Side-chain preferences of a minibinder against Gemella UPF0122 protein HMPREF1983_00499

An aspartate in a loop, just past a run of aromatic residues, was the landmark of this site on the Gemella UPF0122 protein HMPREF1983_00499. Nearby lay a helical face lined with isoleucines. All structures and effects described here came from computation, not from experiment.

Target: MEIEKIIQITQLYDFYSELLSEKQKQYLNDYFFYDLSLTEISENYSISKQAVSNNIKRTVAELEQFEEKLNLIKLNNERLFLLNEIKKITDNRDILDYIYQLEKLEN

Starting 75-residue binder: PTKEELIAIARRGIEEAKHANEYVKRIVELMPEDDPLRIKLKAAYDFLEARDAAREHTRGIYRKVLRAVIKQLQQ

Here is the predicted structure of the unmutated complex.
Amino acid sequence: MEIEKIIQITQLYDFYSELLSEKQKQYLNDYFFYDLSLTEISENYSISKQAVSNNIKRTVAELEQFEEKLNLIKLNNERLFLLNEIKKITDNRDILDYIYQLEKLEN
Amino acid sequence: PTKEELIAIARRGIEEAKHANEYVKRIVELMPEDDPLRIKLKAAYDFLEARDAAREHTRGIYRKVLRAVIKQLQQ
């Protein structure tokens, strides 16, 4: 798996993991966040390596569909960009305080 | 630095998971700035360093990235 794909999947998981089943979250956590092999995961859950691999592939496709339809990552990037642009054009302390509060409203 | 030296650094980062980000940083610093692998790895490093400080979760991702670096260097 290429570096760029690993990062893409991480970002998708950060935004959309609450829409996944517990089983889907467990397999992705084990594979990406705990760096377990497909073999190790298959042994831990007593299922075939192919079943683990297929679940992970379907889960990634679902995450990609969520972003395609909801655009939460895209909108978050646009929000942070605009907030940073406003910070560049004002010295007003009250406005800056609101911007910092808005930046802390994370997805 | 040779491919073998970079692979050795990546393997140490996989083994010393709580420091994996430091090994990724070392590989980025040793590679030429125009190397396509370096460019991808630098972008990944910047993203992962900005991510939430739940370090154990990020450690696994850094390890997976280091495995991808080794695979790319062995091609």
């Amino acid at each position: 798996m290429e570096i760029e794909k690993i990062i893409q999947i991480t970002q998708l998981y950060d935004f959309y993991s609450e829409l996944l089943s517990e089983k889907q979250k467990q397999y992705l956590n084990d594979y990406f966040f705990y760096d377990l092999s497909l073999t190790e995961i298959s042994e831990n859950y007593s299922i075939s390596k192919q079943a683990v691999s297929n679940n992970i592939k379907r889960t990634v496709a679902e995450l990609e569909q969520f972003e395609e339809k909801l655009n939460l990552i895209k909108l978050n990037n646009e929000r942070l960009f605009l907030l940073n642009e406003i910070k560049k054009i004002t010295d007003n302390r009250d406005i800056l305080d609101y911007i910092y509060q808005l930046e802390k409203l994370e997805n | 630095p040779t491919k073998e030296e970079l692979i050795a650094i990546a393997r140490r980062g996989i083994e010393e998971a709580k420091h994996a980000n430091e090994y990724v940083k070392r590989i980025v610093e040793l590679m030429p700035e125009d190397d396509p692998l370096r460019i991808k790895l630098k972008a990944a490093y910047d993203f992962l360093e900005a991510r939430d400080a739940a370090r154990e979760h990020t450690r696994g991702i850094y390890r997976k990235v280091l495995r991808a670096v080794i695979k790319q260097l062995q091609q």

Binder helix 3 lay against target I3, E4, I7, T10 and Q11. Helix 4 reached the aromatic run and offered R63, K64 and R67 to that aspartate, D35. Every mutation below was in the binder, and each mutant was made from and compared with the best design so far, called the reference.

1. The R51M+A68Y mutant's predicted affinity was lower than the reference's. In a binder loop, M51 still touched target T10 but could not keep arginine's salt bridge to D14. On helix 4, Y68 reached target E2 and I3, while binder V65 lost I3 and I6. Either the missing charge or crowding by tyrosine could have been responsible.

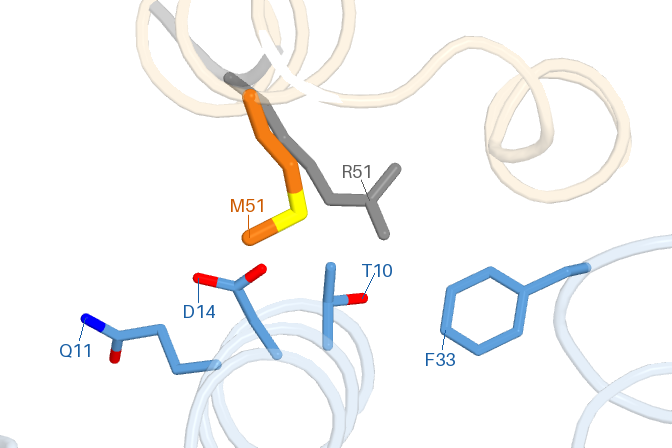
R51M near target T10, Q11, D14 and F33, with the old side chain gray, the new one orange and the target blue. Only one of the repeated predictions is pictured each time, with dashes for its possible hydrogen bonds; only those that persist from model to model count as bonds in the text.

2. After F47M+R51L, the binder showed a large predicted loss in affinity. Binder F47 had covered target I7, T10 and Q11, and R51 had paired with D14. The mutant could not be placed reliably, so losing the broad aromatic surface was only a plausible cause.

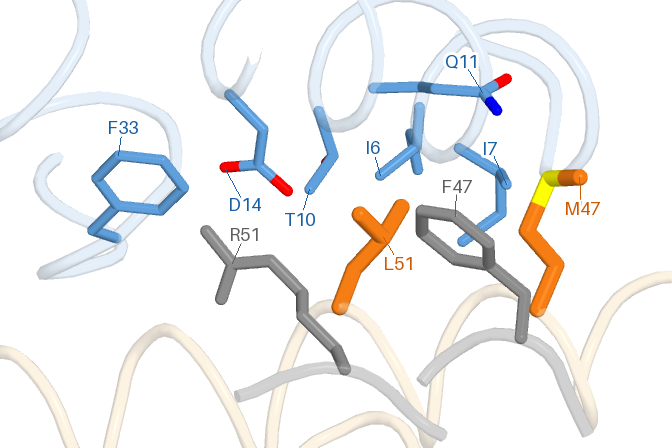
F47M+R51L overlaid on the reference pose, near target I7, T10, Q11 and D14.

3. Following L41K+R63Y, modelled binding was greatly reduced. Binder L41 had rested on target I3, and R63 had formed a salt bridge with D35. No dependable complex emerged, perhaps because a hydrophobic contact acquired a charge while an ionic contact lost one.

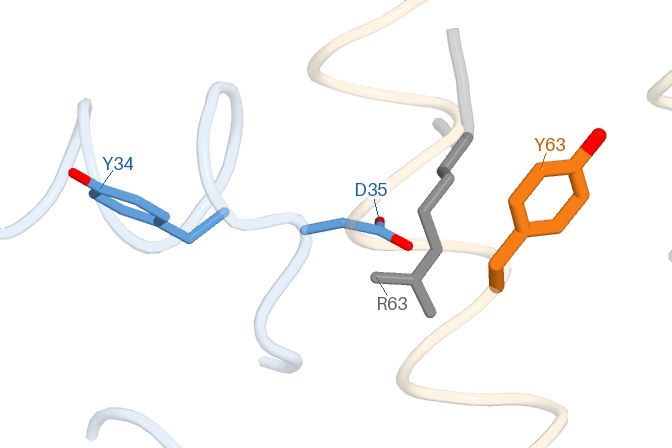
R63Y overlaid on the reference pose, beside target Y34 and D35.

4. E16D+I61V was predicted to be an affinity-enhancing change, and became the reference. Binder loop position 16 had no lasting target contact in either form. On helix 4, the smaller V61 gave up target T10 but kept its packing on F33 and backbone hydrogen bond to F32, while binder V65 lost I6. These contacts did not explain the gain.

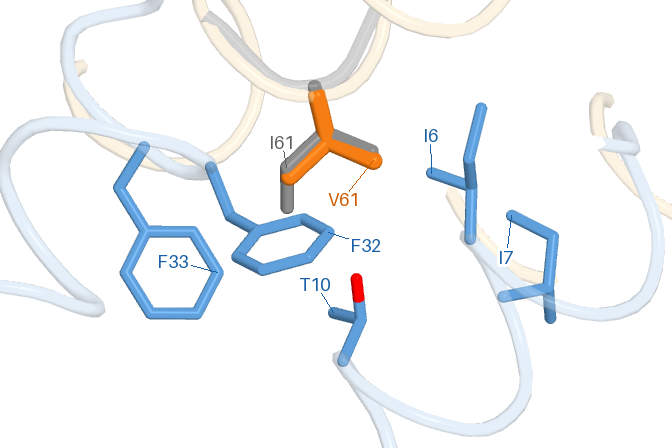
I61V among target I6, I7, T10, F32 and F33.

5. With R51N+R63K, binding would be expected to stay about the same, so the reference stood. K63 preserved the salt bridge to target D35, as a positive side chain can. N51 let go of target T10 and D14, and binder H57 lost the hold it had on Y34 in the reference. A new salt bridge from binder K40 to target E4 may have compensated.

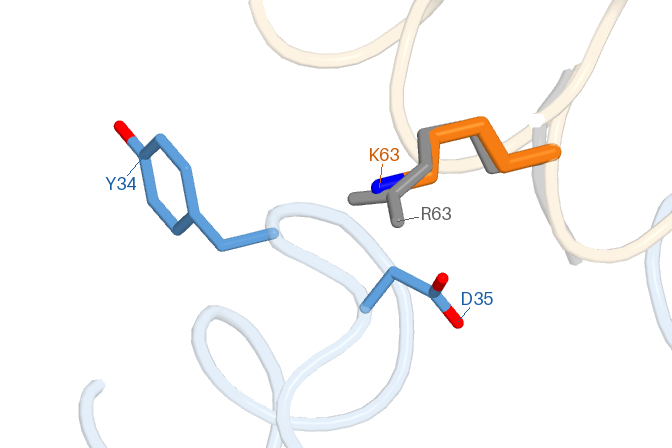
R63K beside target Y34 and D35.

6. For H57L+K64E, the computed affinity declined steeply. Binder K64 had lain against target I6, Y31, F32 and D35, hydrogen bonding to the Y31 backbone and pairing with D35. E64 kept only the I6 packing and put a negative charge near D35. Repulsion was a likely cause, though L57, also on helix 4, lost target F33 and the hydrogen bond to Y34.

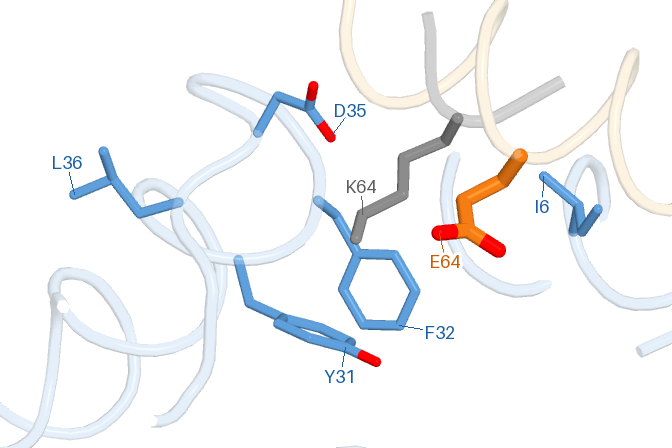
K64E with target I6, Y31, F32, D35 and L36.

7. The A44R+V65A mutant's predicted affinity was far below the reference's. Binder A44 had sat against target I7, and V65 against I3. There was no trustworthy pose to inspect, but arginine may have been too bulky and polar for the first spot, or alanine too short for the second.

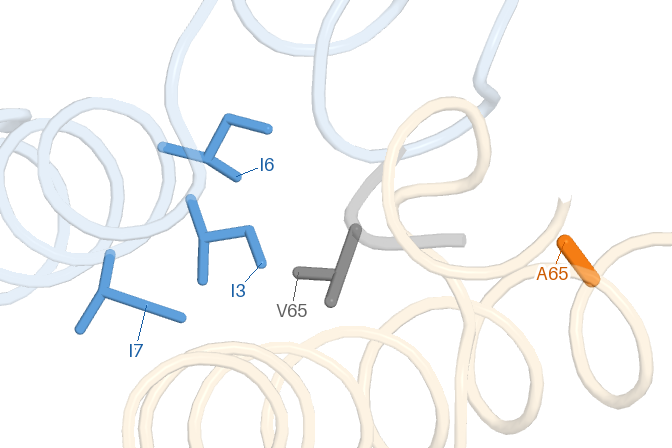
V65A overlaid on the reference pose, near target I3, I6 and I7.

8. After K40Y+R67M, the binder showed a large loss in modelled affinity. Binder K40 had leaned on target E4, whereas Y40 only grazed I3. M67 lost arginine's packing and salt bridge with target D35. Both mutations removed a positive charge beside an acidic residue, and their costs could not be separated.

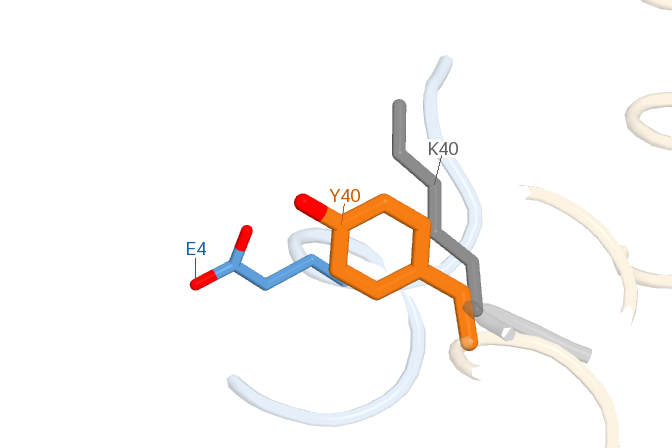
K40Y beside target E4.

9. Following R51P+K71I, predicted binding was essentially unaltered, and neither mutation was kept. P51 left target T10 and D14, and I71 lost a marginal contact with M1. Binder D52 came near the like-charged D14, and K64 packed less against D35. As in mutant 5, the salt bridge from R51 appeared dispensable.

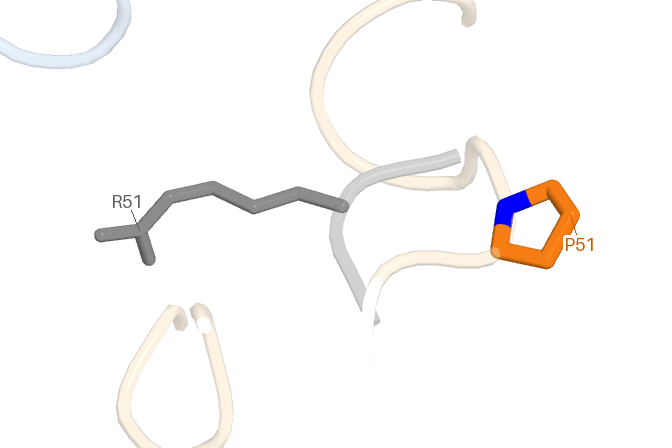
R51P, with the reference binder overlaid on the mutant's pose.

10. L48I+H57M was computed to be a roughly affinity-neutral change, and was not carried forward. I48 kept leucine's hydrophobic contact with target I7. M57 still touched target Y34, though without the hydrogen bond or the F33 contact. That tolerance suggested K64E had been the main problem in mutant 6.

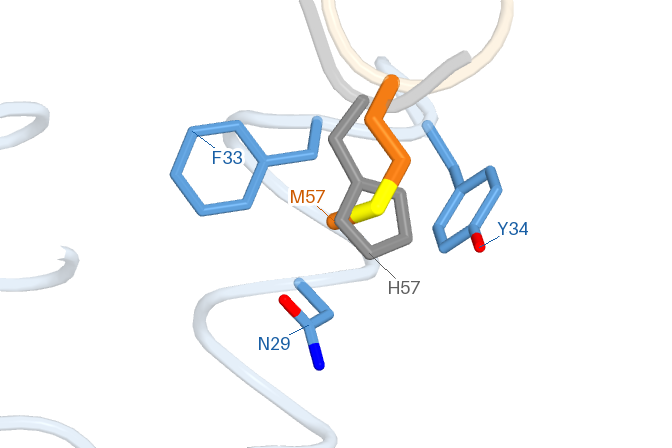
H57M near target N29, F33 and Y34.

11. With R63P+V69G, binding would be expected to be severely compromised. Binder R63 had paired with target D35, while V69 had only brushed I3. The mutant found no convincing placement. Beyond the lost charge, proline and glycine both tend to destabilize helices and may have disturbed helix 4.

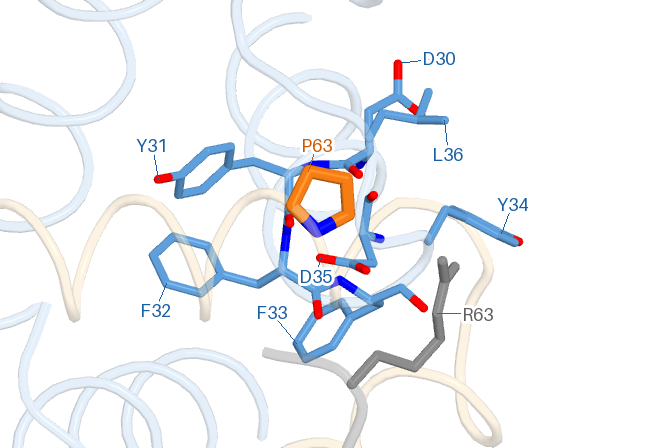
R63P overlaid on the reference pose, alongside target D30 through L36.

12. For F47L+A68V, the predicted affinity declined. L47 held target I7 and Q11 but no longer reached T10. V68 settled against target I3 and binder V65 regained I6, so the added packing on helix 4 apparently did not make up for losing the ring on helix 3.

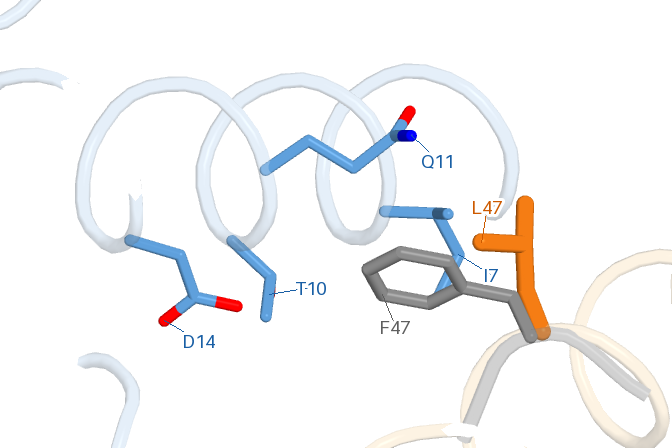
F47L with target I7, T10, Q11 and D14.

13. The L37P+A44R mutant's computed affinity was much lower than the reference's. Binder L37 had hardly reached target I3, while A44 had contacted I7. Once more, a design carrying A44R gave no reliable complex, although proline in helix 3 could also have done the damage.

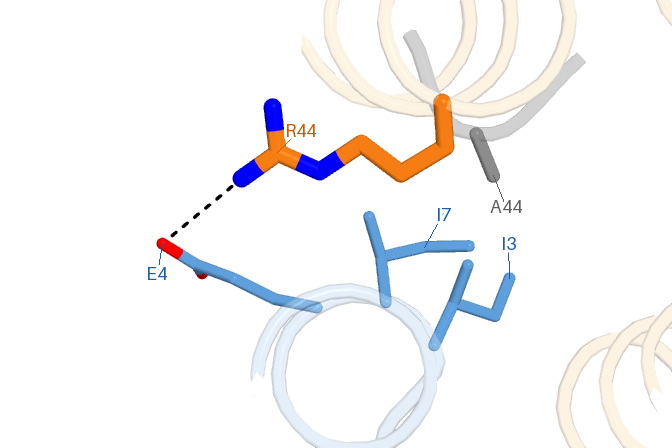
A44R near target I3, E4 and I7.

14. After R55K+R59Q, the binder showed a predicted gain in affinity and became the new reference. Neither helix 4 position made a persistent target contact before or after. Binder K40 gained a salt bridge to target E4, so the benefit may have been indirect.

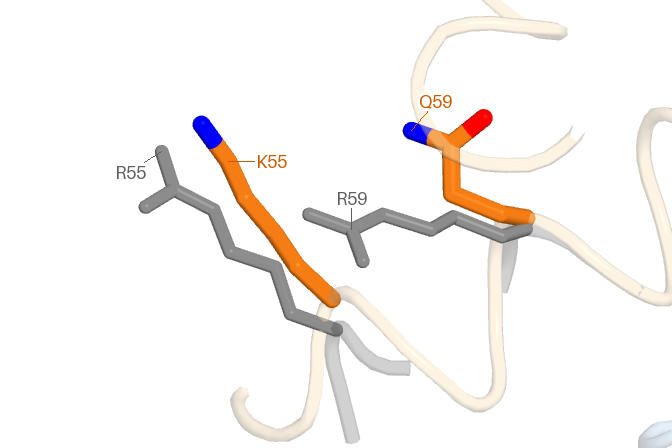
R55K+R59Q on the binder, with no target residue near enough to draw.

15. Following A44L+R51H, modelled binding was sharply reduced. L44 still touched target I7, but binder F47 and L48 both lost it, and K64 lost I6. H51 traded the salt bridge to target D14 for a hydrogen bond and reached N107. Despite some new packing elsewhere, the larger residue at 44 may have wedged helix 3 away from I7.

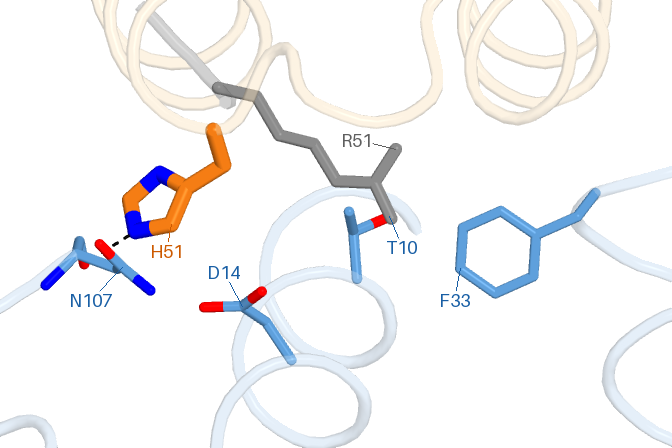
R51H with target T10, D14, F33 and N107.

16. R51L+R67W was predicted to be a strongly affinity-reducing change. L51 touched target D14 without a salt bridge, and W67 lost arginine's hold on D35. Since mutants 5 and 9 had tolerated replacing R51, position 67 was the likelier cause, though leucine at 51 may have carried its own cost.

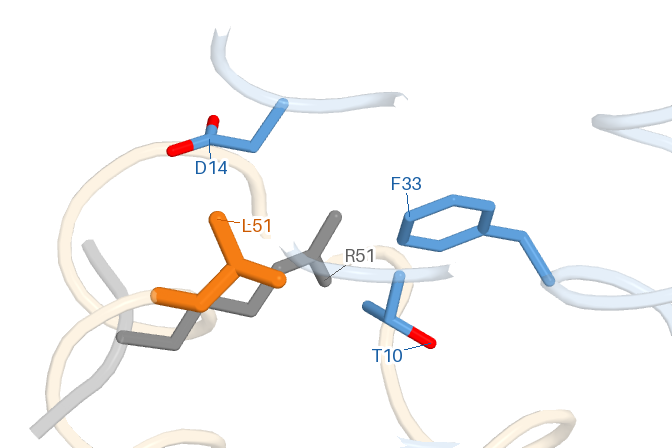
R51L near target T10, D14 and F33.

17. With L48Q+R63K, binding would be expected to suffer badly. The polar Q48 left target I7 and only skimmed T10. K63 kept its salt bridge to target D35, although binder R67 lost packing there. R63K had been tolerated in mutant 5, which pointed to the missing hydrophobic contact at 48.

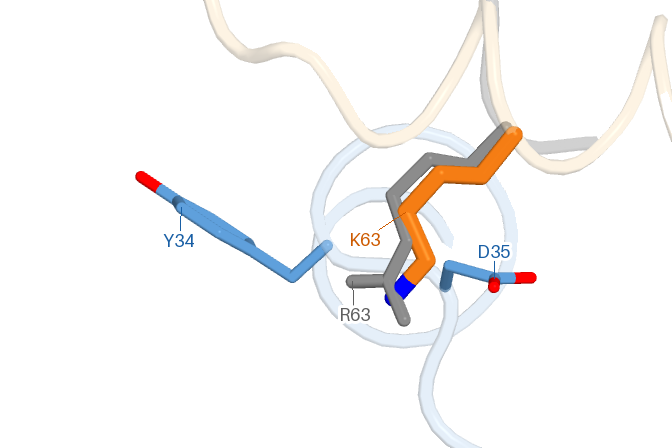
R63K next to target Y34 and D35.

The best design overall was mutant 14, carrying E16D+R55K+R59Q+I61V. It was predicted to bind far better than the start, with a confidently modelled interface.

Final binder: PTKEELIAIARRGIEDAKHANEYVKRIVELMPEDDPLRIKLKAAYDFLEARDAAKEHTQGVYRKVLRAVIKQLQQ

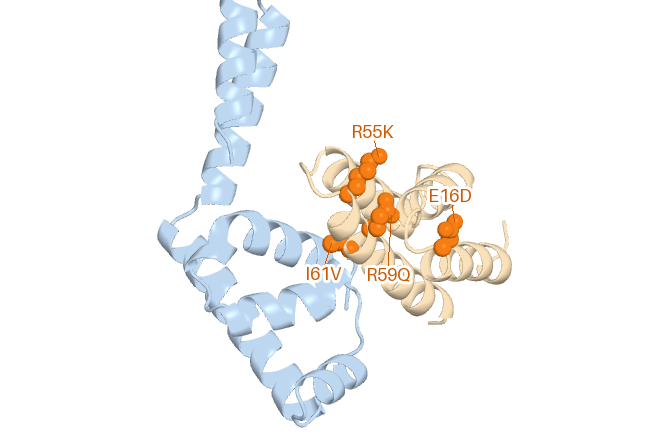
The final complex, with the target pale blue, the binder pale orange and side chains that differ from the start as orange spheres.

The predictions favored hydrophobic cover for the target's isoleucines, flanked by positive charge. Around target I7, that meant a small A44, an aromatic F47 and leucine or isoleucine at 48. On helix 4, valines at 61 and 65 met target F33 and I3. Target D35 was best served by binder K64, R67 and either arginine or lysine at 63, while binder K40 complemented target E4. Binder positions 51 and 57 appeared more forgiving.

The predictions disfavored bulk at 44, a polar residue at 48, neutral or acidic replacements facing D35, and proline or glycine within the contacting helices. Because every mutant carried two mutations, each of these single-position preferences remained an inference.